# Designing a minibinder against a D-glutamate cyclase-like protein

The target is a bacterial D-glutamate cyclase-like C-terminal domain-containing protein.

Target sequence: MNTHRSIEKIVLQNDTRNISSLENFLKPNFINSAAKIILKNKGTVFITTGFYIVYAKASETDGPPGAIALGNALKKIGYKVVYVTDKWSIEILKGMTSDTIIDFPIHDHENSKEFAINLINELKPSVSISIERASLMEDGTYRNWKSQDISQYNAKLDYIFRNTSNTIGIGDGGNEIGMGNLFNEIKKTDGLPDKPAVTKVDELIVSSCSNWGAFGLICSISEIKSVNLLPSLNSAKNLIKKSVDLGAVEGLTGEKKYAVDGRDLDEDSICLNNLHEYLKNKSIL

Starting minibinder: MDEEALDLLLLAARILARNSGIRYLRIYWRGNHSFSFHYDRAKNRLYYKYRDRDGERRGSFEVERR

In silico complex, binder last:
């Protein structure tokens, strides 16, 4: 018998961090809700990503592949995509896309808020999407999953999401922009951060890997538009490989290898394959 | 070097620095193109760097005050 899993169930498969326990606190179709925000608001989309790994002095492989795949899908349906990240992800993204990338400077809170507000006013994004991006904590710092302070390595991109509407966050660990929507629930969940993120978004996507959350969003948009906008399995593997060749590291070990969050390319590709099967079952090829 | 593109970017940088309060910006496009500027308010001077497929140019100029 063919099992008709939802997109949400597909992107929450093989959870290693108990993030899937948060599903019950979100709308049943939280990915579809995020897709509707995008489709109702044509124009320029801000996409931000990049998570700094301290001992590797580099961004990880979870984030950039999903961000680029999402940006490519949105361009195919008429959006202008602008990536906004900090210096630790510029060289990775610069080699992965020809689209505009803005370097958000790493600064104190007041200067960062001013830059974000000025950027929003000048470019007027219709939607802003964060993928695997560290969030502010209550104390105004940024922390990784080991509770190390990474504030000096992380641009305060939260100020974009705090000062505009039509915002989407995608995360897998409870410390990412958007996880503020579930602050109390994360704080009480074993395996998730004791000091959770505080920045809220209009729609939060939780997934077992943030790249998969981005693919789930593409899948939901594809379903609504009746056109398959997902990357092919080979294209997605190549995005991961290219990110590593450009300096990204595997986030658990800090090693330069073709893997995401401890999963090799074959293991990682199972989620995307299941999303393609989802669309195929709806006759969207 | 695309001198017309650089001239337009410098015009835009001056307008942004004076009117919007963006005193630093760095952007990349087409994989091998970049433009950055910063505006030093104390010196009333804009510093820039531009790169395209043909090469790189750096410079600075005094911004006219109102």
């Amino acid at each position: 018998m063919n099992t008709h899993r939802s997109i949400e169930k597909i992107v929450l498969q093989n959870d290693t961090r108990n993030i899937s326990s948060l599903e019950n606190f979100l709308k049943p179709n939280f990915i579809n809700s995020a897709a509707k925000i995008i489709l109702k608001n044509k124009g320029t989309v801000f996409i931000t990503t990049g998570f700094y790994i301290v001992y590797a002095k580099a961004s990880e492989t979870d984030g950039p592949p999903g961000a680029i795949a999402l940006g490519n899908a949105l361009k195919k349906i008429g959006y202008k995509v602008v990536y906004v990240t900090d210096k630790w992800s510029i060289e990775i993204l610069k080699g992965m896309t020809s689209d505009t990338i803005i370097d958000f400077p790493i600064h104190d809170h007041e200067n960062s808020k001013e830059f974000a507000i000025n950027l929003i006013n000048e470019l007027k994004p219709s939607v802003s999407i964060s993928i695997e991006r560290a969030s502010l904590m209550e104390d105004g710092t940024y922390r990784n999953w080991k509770s190390q302070d990474i504030s000096q390595y992380n641009a305060k991109l939260d100020y974009i999401f705090r000062n505009t509407s039509n915002t989407i966050g995608i995360g897998d660990g409870g410390n990412e922009i958007g996880m503020g929507n579930l602050f109390n629930e994360i704080k009480k969940t074993d395996g998730l951060p004791d000091k959770p993120a505080v920045t809220k978004v209009d729609e939060l996507i939780v997934s077992s890997c943030s790249n998969w959350g981005a693919f789930g969003l593409i899948c939901s948009i594809s379903e609504i538009k009746s056109v398959n906008l997902l990357p092919s399995l080979n294209s997605a593997k190549n995005l991961i490989k290219k990110s590593v060749d450009l300096g990204a590291v595997e986030g658990l070990t800090g090693e330069k290898k073709y893997a995401v969050d401890g999963r090799d390319l074959d293991e990682d590709s199972i989620c995307l394959n299941n999303l393609h099967e989802y669309l195929k079952n709806k006759s969207i090829l | 070097m695309d001198e017309e593109a650089l001239d337009l970017l410098l015009l835009a940088a001056r307008i942004l620095a004076r009117n919007s309060g963006i005193r630093y910006l760095r952007i990349y496009w087409r994989g091998n193109h970049s433009f950055s500027f910063h505006y030093d308010r104390a010196k009333n001077r804009l510093y820039y760097k531009y790169r395209d497929r043909d090469g790189e140019r750096r410079g600075s100029f005094e911004v006219e005050r109102r």

Every structure and outcome here is computed rather than measured.

Round 1. Y48F removes the hydroxyl from Tyr48, which lies in the binder's third strand and has no steady contact with the target. According to the prediction, Y48F makes the binder worse at holding the target. The variant cannot be placed with confidence, so contacts offer no explanation, though the hydroxyl may support the binder's own fold. The starting sequence remains the working design.

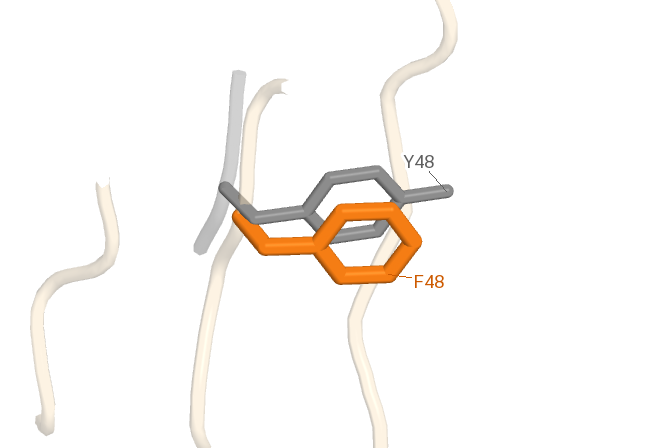
Y48F is shown with the old side chain gray and the new one orange; target residues, blue in other close-ups, are too distant to be drawn. Each close-up shows one of several predicted models, with close polar atoms joined by dashes; a bond that most other predictions lack is treated as absent in the text.

Round 2. G21L + R30D alters two binder loops. Gly21 only grazes target Asn118, while Arg30 makes a backbone-to-backbone hydrogen bond with target Ser98. When you put both changes into the binder, predicted affinity rises sharply. The binder shifts, and Leu21 now rests against target His107 and Asn111, with a backbone hydrogen bond to the latter. Asp30 keeps the bond to Ser98. Binder Glu4 gains a hydrogen bond to target Thr100, and binder Leu11 meets target Glu122 and Leu123. Meanwhile, binder Leu16 and Ser20 leave Glu122, and binder Ile22 leaves Asn118. Leucine plausibly supplies an anchor that glycine lacks, but neither change is tested alone. Both enter the working design.

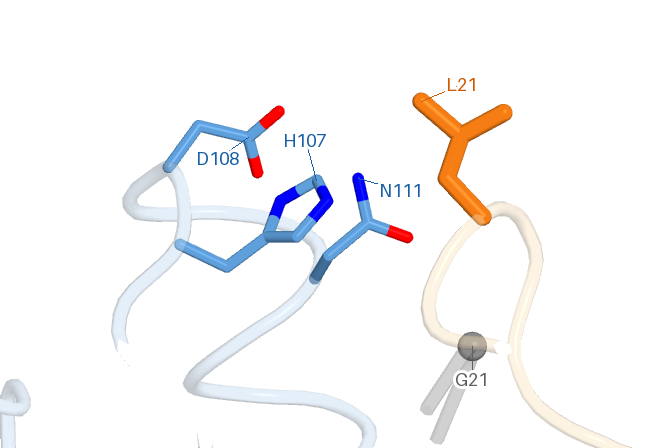
G21L appears beside target His107, Asp108 and Asn111, with the old binder laid onto the new pose.

Round 3. R18K + Y28E involves the binder's helix and first strand. Arg18 lies against target Asn118 and forms a salt bridge with Glu122. Tyr28 covers target Ile90 and Lys94 and pairs its backbone with Ile101. This variant's affinity probably sinks far below that of the working design. No reliable bound arrangement emerges. Glutamate may be a poor substitute for a ring on that largely nonpolar patch, although losing arginine could also matter. Both changes are dropped.

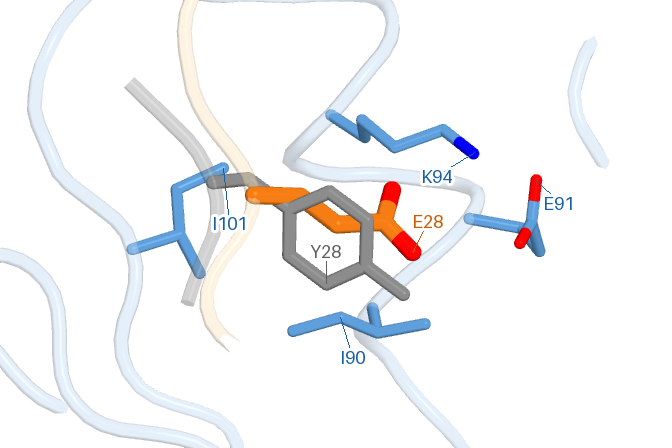
Y28E is overlaid on the earlier pose near target Ile90, Glu91, Lys94 and Ile101.

Round 4. L21I swaps the loop leucine that touches target His107 and Asn111 for its isomer. The predicted outcome is a large loss of binding. The variant's position on the target is uncertain. Isoleucine branches closer to the backbone, which may distort the loop or fit the surface badly, so shape seems to count as well as hydrophobicity. Leu21 stays.

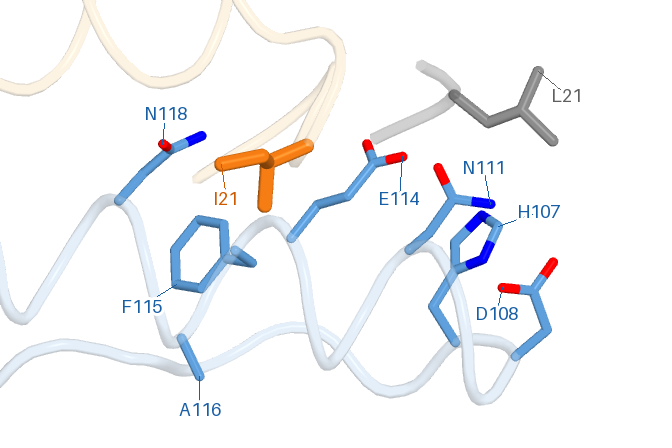
L21I is overlaid on the earlier pose among target residues including His107, Asn111, Glu114 and Phe115.

Round 5. W29F shrinks a first-strand aromatic residue that leans on target Thr100. If this change is made, binding is likely to be better. Phe29 still touches Thr100, and binder Arg26 gains packing against target Asp103. The smaller ring may let the strand settle more comfortably along the target. W29F joins the working design.

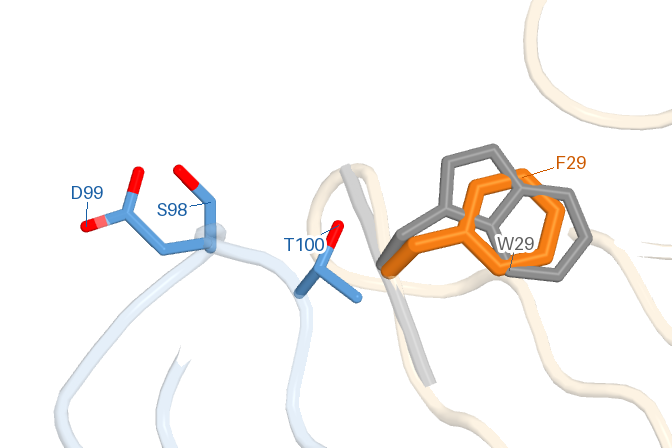
W29F is shown with target Ser98, Asp99 and Thr100.

Round 6. I15V + N19K changes the helix and the following loop. Ile15 nestles among target Phe115, Asn118, Leu119 and Glu122, and Asn19 hydrogen-bonds to the backbone of target Asn111. According to the prediction, the pair makes the binder much worse at holding the target. No trustworthy complex results. Either the smaller valine or the long, charged lysine could be responsible, and neither is kept.

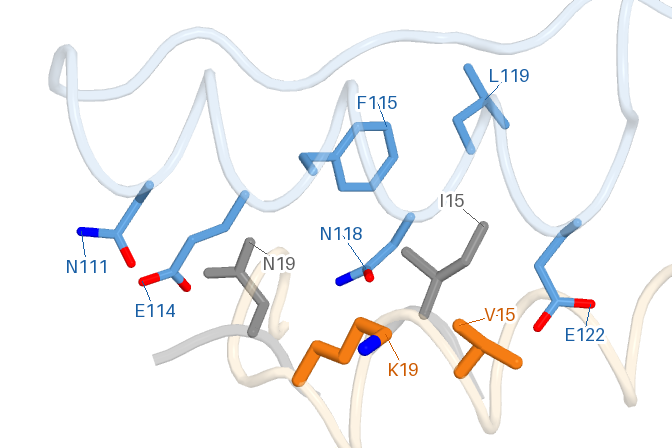
I15V + N19K is overlaid on the earlier pose near target Asn111, Phe115, Asn118, Leu119 and Glu122.

Round 7. L25M + H38R replaces first-strand Leu25, which touches target Phe115, and second-strand His38, which has no lasting target contact. When you put these into the binder, predicted affinity holds about level. Met25 still meets Phe115, and Arg38 finds no steady partner. A flexible nonpolar chain apparently can do leucine's job here. The working design is unchanged.

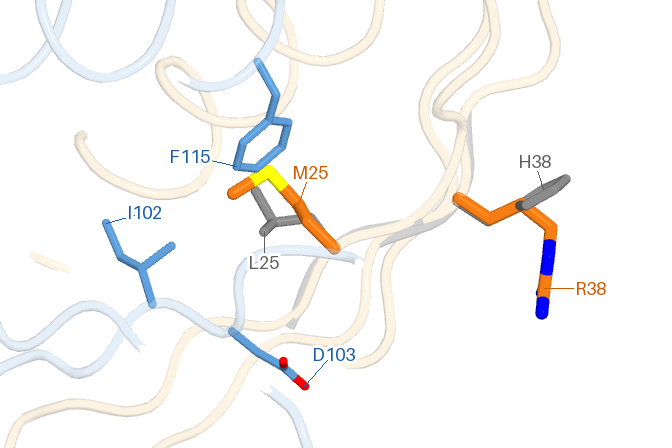
L25M + H38R is shown with target Ile102, Asp103 and Phe115.

Round 8. L11M + I15V alters two helix residues: Leu11, against target Glu122 and Leu123, and Ile15, against target Phe115, Asn118, Leu119 and Glu122. The variant's affinity probably stays level with the working design's. Met11 keeps both partners, Val15 loses only Leu119, and binder Arg26 stops packing against target Asp103. Valine seems tolerable in this setting, which turns suspicion toward N19K in round 6. Neither change is carried forward.

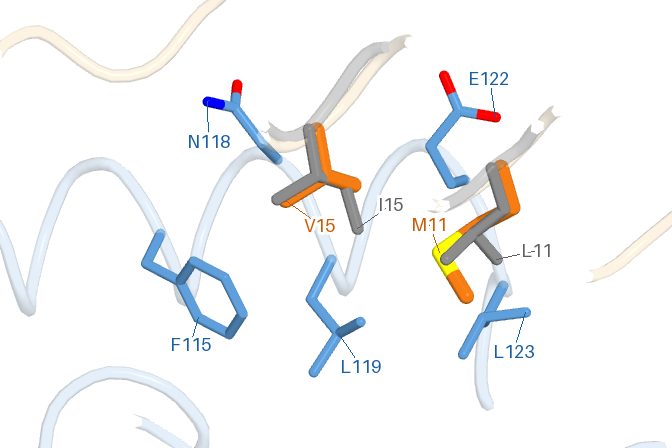
L11M + I15V is shown with target Phe115, Asn118, Leu119, Glu122 and Leu123.

Round 9. S20Y + Y28F adds a ring in the loop and removes a hydroxyl in the first strand. Ser20 hydrogen-bonds to target Glu114 through both backbone and side chain, while Tyr28 contacts target Ile90, Lys94 and Ile101. The computed outcome is a large loss of binding. The variant has no dependable docking position. A bulky tyrosine may be unable to reproduce serine's close bonding, but the missing Tyr28 hydroxyl cannot be excluded as a cause. Both changes are discarded.

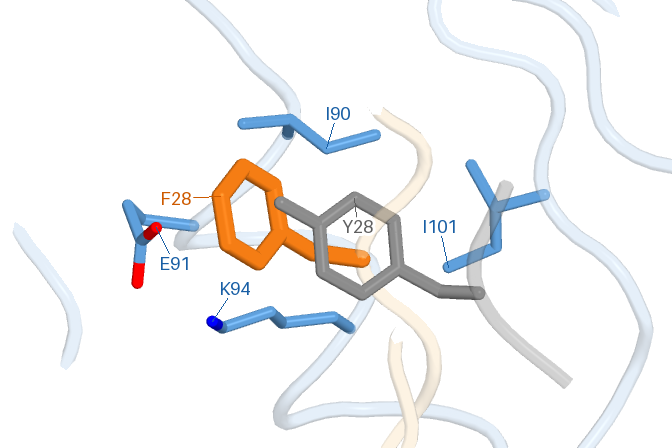
Y28F is overlaid on the earlier pose beside target Ile90, Glu91, Lys94 and Ile101.

Round 10. L11M alone replaces the helix leucine lying against target Glu122 and Leu123. With this change, binding is likely to be comparable. Met11 retains those contacts. Binder Asn19 trades its hydrogen bond to target Asn111 for one to Asn118, while binder Arg26 and Ile27 lose their packing on target Asp103 and Ile102, respectively. The interface apparently absorbs such small rearrangements. The working design keeps Leu11.

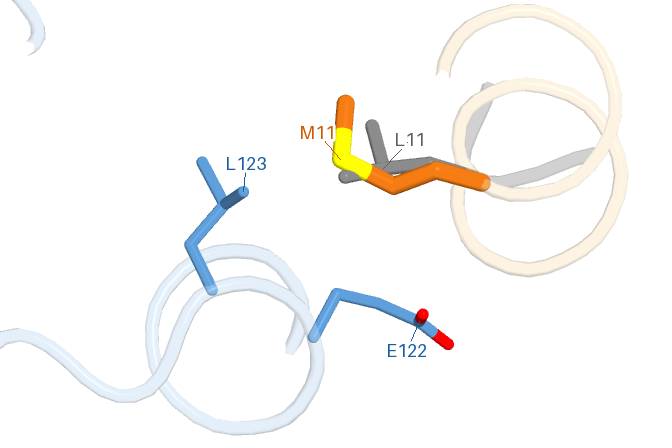
L11M is shown with target Glu122 and Leu123.

Round 11. R57E reverses the charge of a fourth-strand residue with no steady target partner. According to the prediction, it weakens the binder's hold. Glu57 has no such partner either, although binder Asn19 gains packing on target Phe115 and a hydrogen bond to Asn118. These contacts do not explain the loss; an effect on overall charge or folding is possible. Arg57 stays.

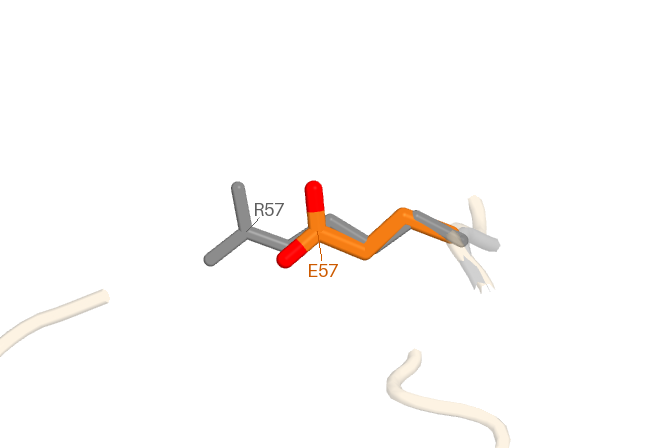
R57E is shown with no target residue near enough to draw.

Round 12. R14K + I27L makes two conservative swaps. Helix residue Arg14 lies against target Glu122 and forms a salt bridge with it, and first-strand Ile27 touches target Ile102. When you put in this pair, predicted affinity falls. Both new residues keep the packing, but Lys14 lacks the salt bridge. That loss is a plausible cause, though leucine's weaker preference for strands could contribute. Neither change is retained.

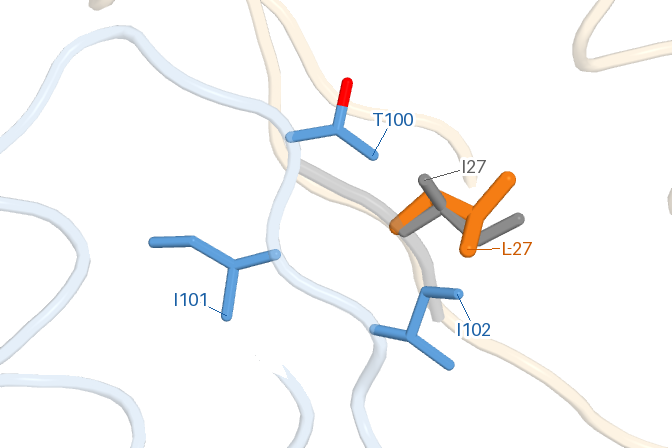
I27L is shown with target Thr100, Ile101 and Ile102.

Round 13. N19K alone replaces the loop asparagine bonded to the backbone of target Asn111. The variant's affinity probably sinks far below the working design's. No convincing placement is found, and this change could by itself account for round 6. Since round 10 trades away the Asn111 bond without evident cost, lysine's length or charge is a likelier culprit than the loss of that particular bond. Asn19 stays.

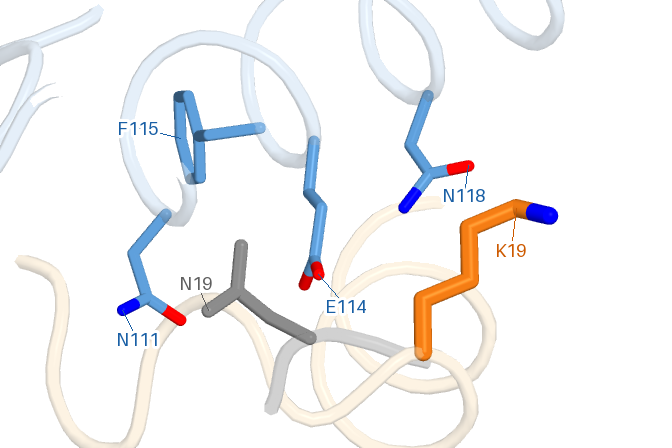
N19K is overlaid on the earlier pose near target Asn111, Glu114, Phe115 and Asn118.

Round 14. S20N + R26N replaces the loop serine bonded to target Glu114 and the first-strand arginine that rests on target Asp103 and pairs with its backbone. The modelled outcome is a large loss of binding. The bound arrangement is unresolved. Together with round 9, this suggests that position 20 favors serine, but each round includes a second change. The working design stands.

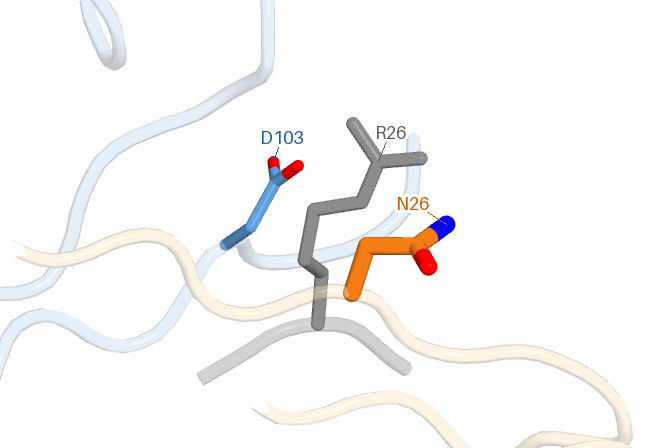
R26N is overlaid on the earlier pose beside target Asp103.

The best design overall comes from round 5 and carries G21L + W29F + R30D. It is predicted to bind far better than the start, with a confidently modelled interface.

Final sequence: MDEEALDLLLLAARILARNSLIRYLRIYFDGNHSFSFHYDRAKNRLYYKYRDRDGERRGSFEVERR

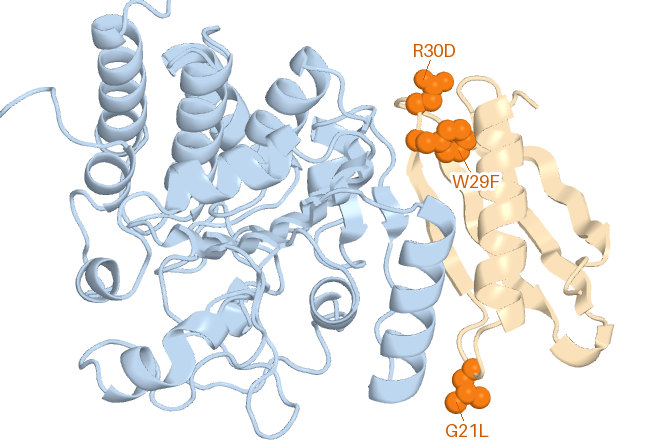
The final complex shows the target in pale blue and the binder in pale orange, with side chains that differ from the start as orange spheres.

The predictions favor a binder that engages this target through a strand, a helix and a loop. Along and just beyond the strand, binder Arg26, Tyr28, Asp30 and Gly31 make backbone hydrogen bonds with target Asp103, Ile101 and Ser98. Tyr28 also covers target Ile90 and Lys94, and phenylalanine is preferred to tryptophan at binder position 29.

On the helix, the favored design has nonpolar side chains at positions 11 and 15, where methionine and valine appear tolerated, and arginines at 14 and 18 to pair with target Glu122. In the loop, it has small polar Asn19 and Ser20 bonding to target Asn111 and Glu114, followed by Leu21 against target His107 and Asn111. Nonpolar binder Ile22 and Leu25 join Ile15 around target Phe115.

The predictions argue most clearly against lysine at binder position 19 and isoleucine at 21. Replacing Arg14, Arg18, Ser20, Arg26, Ile27 or Tyr28 also looks risky, though that evidence comes only from paired changes. Finally, Y48F and R57E both lower predicted binding, so positions outside the interface should not be assumed free to change.